Engineer: How can a binder cover exposed hydrophobic side chains when charged and polar groups lie right beside them? That is the problem at this site on a DUF559 domain-containing protein from Parviterribacteraceae bacterium J379.

The target is: MPAGAGIARLRQYTRRYAHLPMGRTKSDAEALGLAVLDGVGIRIPSVNIKVAGEEADYVWHDARWIVEIDSRRWHHPAEDARKTAVWEHAGWTVRRVLSDDVYDRPHRLLAAIPPHLHQ

The starting nanobody is: QVQLQESGGGLVQAGGSLRLSCTTSGLTSSIREISWFRQAPGEEREFVGAINLRKGATDYADSVKGRFTISRDNAKNTFYLQMNSLKTEDTAVYYCAALAYPGGGSGAFITYWGQGTQVTVSS

Modelled complex:
């Protein structure tokens, strides 16, 4: 690649989304998911924070709502079920979205966010 | 240039039906979905439903499932939102949007919006 071409592409992406908490994300799908939410005007969640002692990917605290971005290859069904039970017992709504769907079917993420978010 | 224009909004009684249209031009292969959103005063924009342009699959927000249906007419470059069994809670400005991943979907996402059409559901 020409000198600066790869850096320019990375800087365009970084500058375009500098207002988003991309540094909090732990996967490309999580980062892309924030870009999707921003692009449709949905209030950006807290990213990778603990809720009831378990770390959640996207958290809307005022709506008591969690969205998890799951990889099929890195998925642990029993551990995922345990974390979901912890959060639901604490009164949270939990939705799970496959990371592939963030890339291919962004509406799956949009259908999983809390309804009627308030400013 | 991607452009979208909504039409068909208006006043309707609760329990009634209304069909919105989203007329499009300039859609490119990077457009993955046409989606409907709505926004009531003082609230954030809410996802209503979407149609995937490649496979035609649809999905809907829980609040409208079974009542709203998205369809397309390729000859007219138009997408429809058929709204049945309307409730006063459905009152909002309705927007159609084209959701795109220019450059292959890695890190870039662009939404093209229409201007919106008002739907008012009276009891």
């Amino acid at each position: 690649m020409p000198a600066g071409a790869g850096i320019a592409r990375l800087r365009q992406y970084t500058r375009r989304y500098a207002h988003l908490p991309m540094g909090r994300t732990k996967s490309d799908a999580e980062a892309l998911g924030l870009a999707v939410l921003d692009g449709v005007g949905i209030r950006i969640p807290s990213v990778n924070i603990k809720v009831a002692g378990e770390e959640a990917d996207y958290v809307w605290h005022d709506a008591r709502w969690i969205v998890e971005i799951d990889s099929r290859r890195w998925h642990h069904p029993a551990e995922d079920a345990r974390k979901t039970a912890v959060w639901e017992h604490a009164g949270w709504t939990v939705r799970r979205v496959l990371s592939d769907d963030v890339y291919d079917r962004p509406h799956r993420l949009l259908a999983a966010i809390p309804p009627h978010l308030h400013q | 240039q991607v452009q979208l224009q909504e039409s068909g909004g208006g006043l309707v009684q609760a329990g009634g039906s209304l069909r919105l249209s989203c007329t499009t031009s300039g859609l490119t292969s990077s457009i993955r979905e046409i989606s409907w959103f709505r926004q009531a005063p003082g609230e954030e924009r809410e996802f209503v439903g979407a149609i995937n342009l490649r496979k035609g699959a649809t999905d809907y927000a829980d609040s409208v499932k079974g009542r709203f249906t998205i369809s397309r007419d390729n000859a007219k470059n138009t997408f429809y939102l058929q709204m049945n069994s309307l409730k006063t809670e459905d009152t909002a400005v309705y927007y159609c949007a084209a959701l795109a991943y220019p450059g292959g979907g890695s890190g870039a996402f662009i939404t093209y919006w229409g201007q919106g059409t008002q739907v008012t559901v009276s009891s």

Analyst: The structures and their effects on binding may be believable, but all are computed and none measured. Numbering is sequential along each chain, with no antibody scheme. Each trial is compared with the parent, the best design so far.

Engineer: Binder Phe109, in CDR3, lies against target Ala35, Val36, Gly39, Val40 and Pro106, and its backbone hydrogen-bonds to Tyr17. What does F109L do?

Analyst: It ranks far lower, and no reliable pose emerges. Leucine probably fits this hydrophobic patch less well than the broad ring.

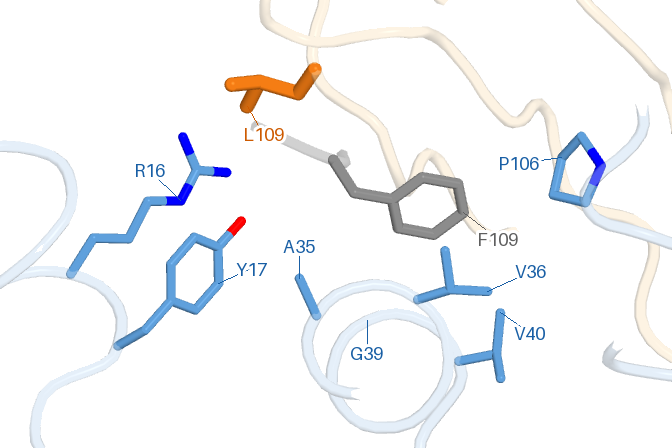
F109L laid onto the parent's pose near Tyr17, Val36 and Val40, with the old side chain gray, the new one orange and target residues blue. Only one of the repeated predictions is pictured each time, with dashes for its possible hydrogen bonds; the text counts only contacts that most of the models share.

Engineer: And F109L with I110Q, where binder Ile110 has no consistent target contact?

Analyst: Predicted affinity falls sharply, again without a trustworthy pose. Glutamine offers no rescue, so the starting design stays the parent.

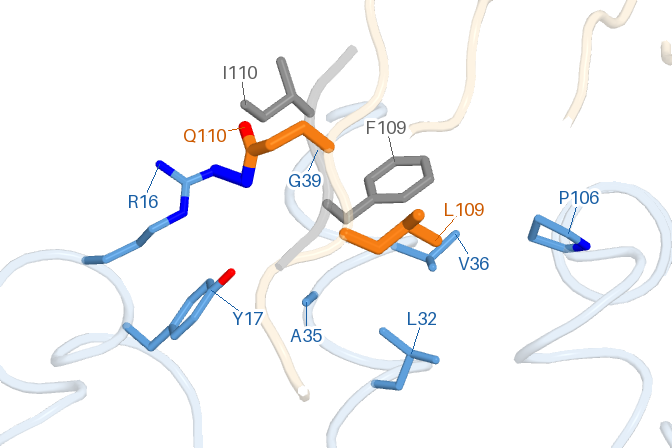
F109L and I110Q near target Tyr17, Ala35 and Val36.

Engineer: Binder Lys55, in CDR2, sits near the likewise positive target Arg105, while Gly107, in CDR3, grazes Tyr13 and Leu32. What about K55D with G107V?

Analyst: This pair ranks far higher and becomes the parent. Asp55 forms a salt bridge with Arg105. Val107 rests against target Gln12, Tyr13 and Arg16, with a backbone hydrogen bond to Tyr17. Replacing repulsion with attraction and adding buried surface could both help, but this trial cannot separate them.

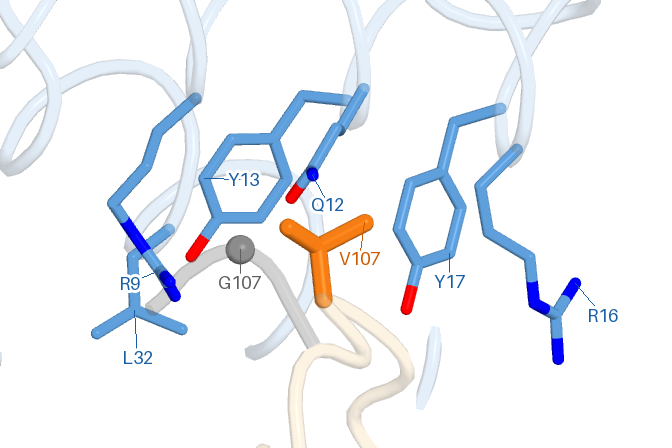
G107V beside target Gln12, Tyr13, Arg16 and Tyr17.

Engineer: Binder Tyr101, in CDR3, now touches target Tyr103 and Pro106. How does Y101R fare?

Analyst: Predicted affinity holds about level, so the parent stays. Arginine keeps the Tyr103 contact, and binder Leu99 picks up Pro106 and Val40, perhaps offsetting contacts lost elsewhere.

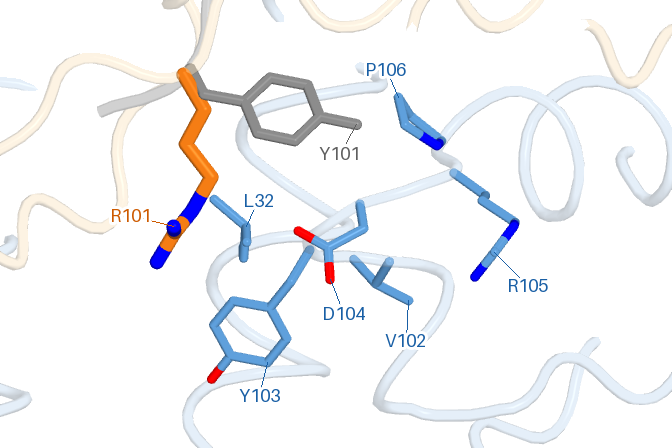
Y101R near target Tyr103 and Pro106.

Engineer: Suppose Y101H replaces that tyrosine, while F109I replaces the ring lying on target Ala35 and Val36?

Analyst: The variant is expected to be a weaker binder. His101 touches target Leu32 instead of Tyr103 and Pro106. Ile109 keeps the parent's contacts and adds Leu32, so a pose can survive without the ring. Binder Val107 loses Gln12 and Arg16. Neither mutation can be blamed alone.

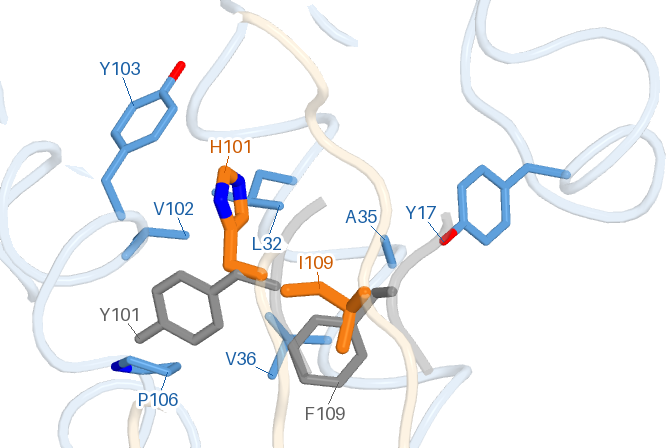
F109I and Y101H near target Leu32, Ala35, Val36 and Tyr103.

Engineer: What if D55V replaces the binder aspartate paired with target Arg105?

Analyst: Predicted affinity falls steeply. Valine only brushes Arg105 and cannot form a salt bridge. This single mutation suggests that the negative charge matters in its own right.

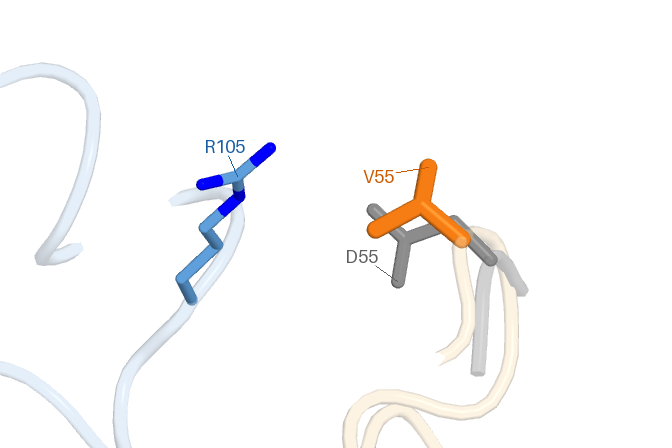
D55V beside target Arg105.

Engineer: Binder Glu33, in CDR1, contacts target Arg105, Pro106 and His107, hydrogen-bonding to the histidine's side chain and backbone. What comes of E33R?

Analyst: It ranks much lower, with no dependable pose. Arginine probably cannot accept those hydrogen bonds, and it would bring positive charge toward Arg105.

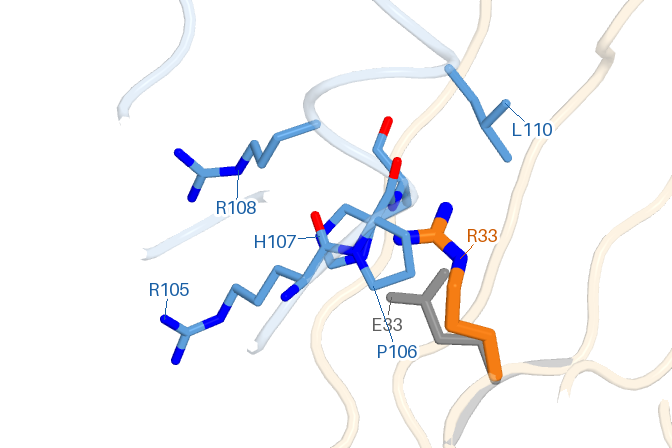
E33R laid onto the parent's pose near target Arg105, Pro106 and His107.

Engineer: Take D55R with Y101N, changing the binder's partner for Arg105 and the ring against Tyr103 and Pro106.

Analyst: A much weaker binder is expected. Arg55 puts like charge beside target Arg105 again, and Asn101 scarcely reaches Leu32 and Tyr103. Both repulsion and lost packing may contribute.

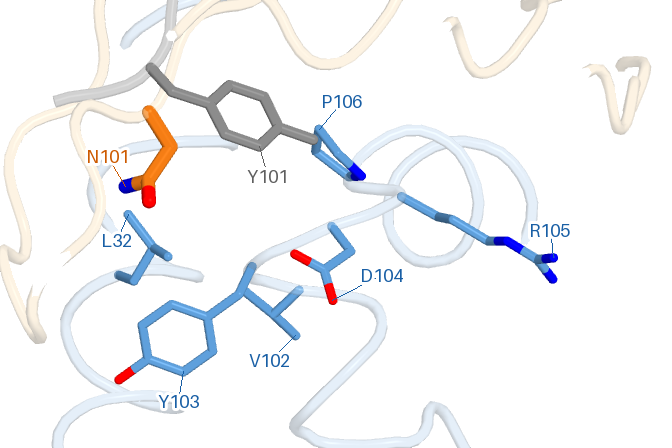
Y101N near target Leu32, Tyr103 and Pro106.

Engineer: Binder Asn52, in CDR2, hydrogen-bonds to the backbone of target Asp104. What if N52T accompanies that same tyrosine mutation, Y101N?

Analyst: That combination also ranks far lower. Thr52 switches to packing and hydrogen-bonding with Arg105, while Asn101 just skims Leu32. Asparagine may be too short at 101, though it never appears alone.

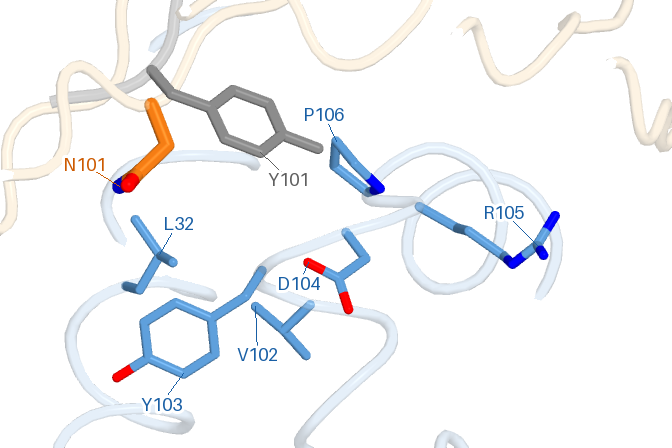
Y101N with target Leu32, Val102 and Tyr103.

Engineer: Binder Ala50, in CDR2, rests on target His107, and Leu99, in CDR3, lightly touches Val40 and Leu110. What about A50K with L99G?

Analyst: Predicted affinity falls heavily, and the pose is uncertain. Lysine could crowd His107, or glycine could loosen CDR3, but there are no reliable contacts to decide by.

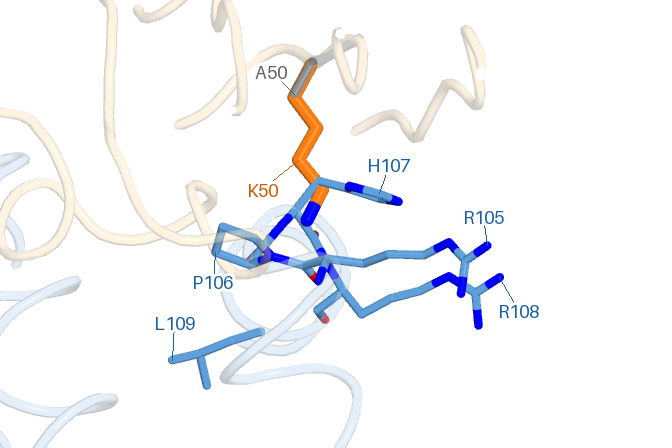
A50K laid onto the parent's pose near target Arg105 and His107.

Engineer: How do N52S and D55L fare together, replacing the binder's links to Asp104 and Arg105?

Analyst: They rank lower, so the parent is still the K55D, G107V design. Neither new residue holds a steady contact. Binder Asp59 takes up a salt bridge with Arg105, which may explain why the drop is milder than with D55V.

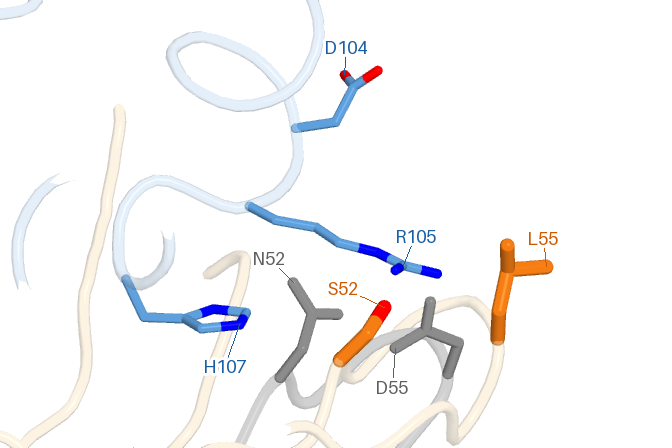
N52S and D55L near target Asp104, Arg105 and His107.

Engineer: Binder Arg32, in CDR1, makes only glancing contact with target Tyr103. What does R32I do?

Analyst: Predicted affinity rises, and this becomes the parent. Ile32 settles against target Pro106, whose nonpolar ring plausibly suits it. CDR3 contacts shift too: binder Ala108 gains Tyr13 and Tyr17, while Val107 loses Gln12 and Tyr13.

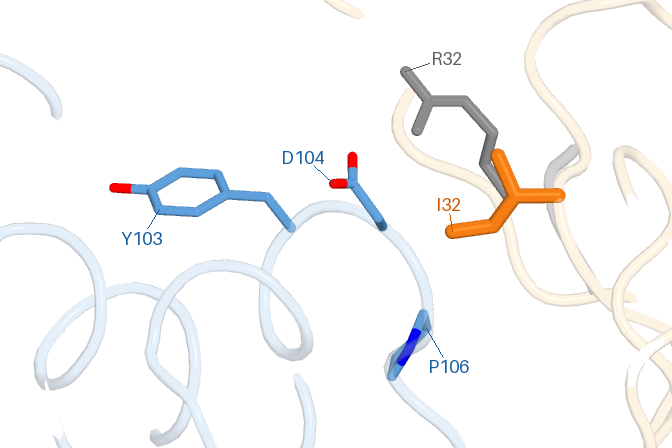
R32I near target Tyr103, Asp104 and Pro106.

Engineer: Binder Tyr101 now contacts target Leu32, Val36, Tyr103 and Pro106, and hydrogen-bonds to Val102's backbone. Ala108 lies on Tyr13 and Tyr17, with a backbone hydrogen bond to the latter. What of Y101R plus A108V?

Analyst: The ranking is essentially unchanged, and the parent stands. Arg101 touches Leu32 and Tyr103, hydrogen-bonds to Tyr103's backbone and forms a salt bridge with Asp104. Val108 trades both tyrosines for Arg16. Gains and losses seem to cancel.

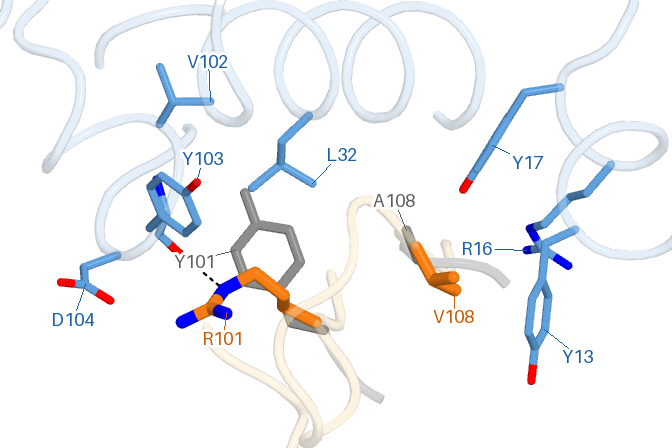
Y101R and A108V near target Arg16, Tyr17, Tyr103 and Asp104.

Engineer: Binder Thr111, in CDR3, hydrogen-bonds to the backbone of target Gly39. And T111V?

Analyst: It ranks about the same and is not kept. The similarly shaped valine lacks the hydroxyl but leans on target Val40, apparently an even exchange.

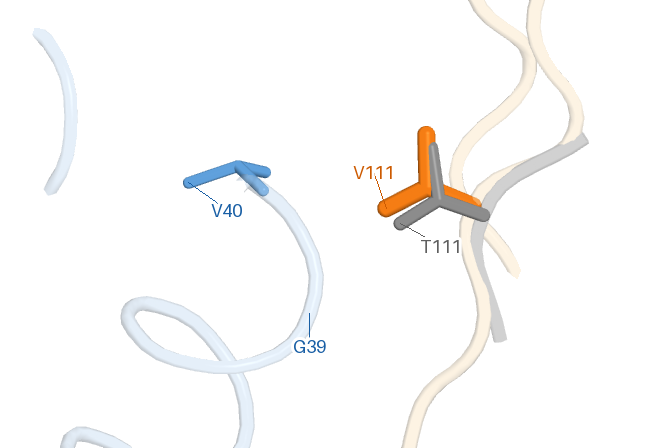
T111V beside target Gly39 and Val40.

Engineer: Binder Asp59, in CDR2, lies against target His107. What happens with D59G?

Analyst: It is expected to be a stronger binder and is carried forward. Gly59 hardly touches His107, while binder Val107 regains Gln12 and Tyr13, and Ala108 shifts toward Arg16. The contacts don't clearly explain the gain, though burying a carboxylate may have been costly.

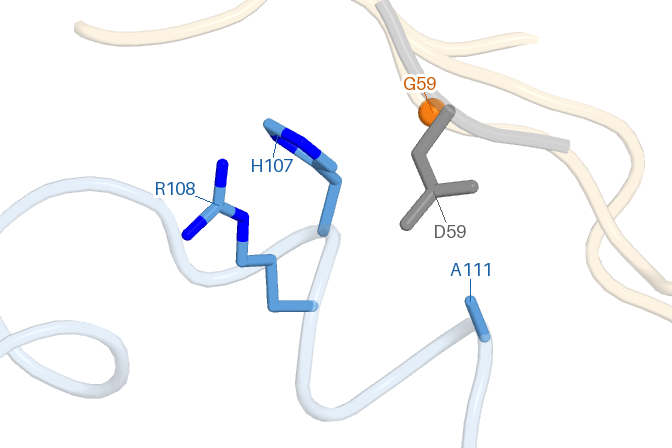
D59G near target His107, Arg108 and Ala111.

Engineer: Which design is best overall?

Analyst: The one carrying R32I, K55D, D59G and G107V. It ranks far higher than the start, with a confidently predicted interface.

Its sequence is: QVQLQESGGGLVQAGGSLRLSCTTSGLTSSIIEISWFRQAPGEEREFVGAINLRDGATGYADSVKGRFTISRDNAKNTFYLQMNSLKTEDTAVYYCAALAYPGGGSVAFITYWGQGTQVTVSS

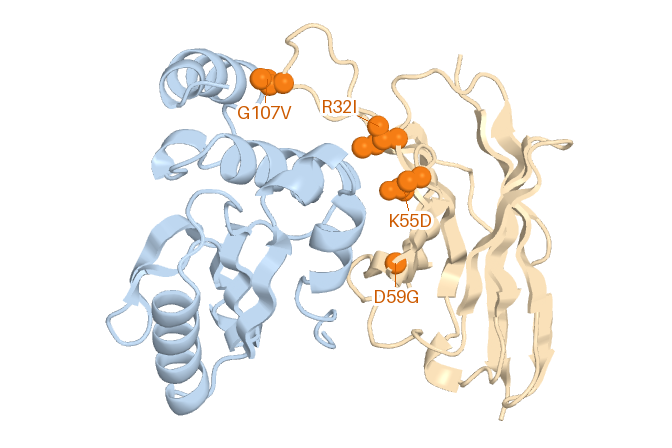
The final complex, with target pale blue, binder pale orange and side chains that differ from the start as orange spheres.

Engineer: So what does this target want from a binder?

Analyst: Around target Arg105, Pro106 and His107, the predictions favor negative charge at binder 55, hydrogen-bonding Glu33, hydrophobic Ile32 and glycine over aspartate at 59. They favor Phe109 on the Ala35, Val36 and Val40 patch. Val107 adds packing against Gln12, Tyr13 and Arg16, though its contribution is never isolated. Framework Phe37 and Phe47 also cover hydrophobic surface but are never varied.

Position 101 takes a long side chain, tyrosine or arginine, and 111 accepts threonine or valine. The predictions argue against positive charge at 33 or 55, hydrophobic replacements for Asp55 and leucine at 109. Shorter residues at 101, replacements for Asn52 and lysine at 50 are also suspect, but only on evidence from paired mutations.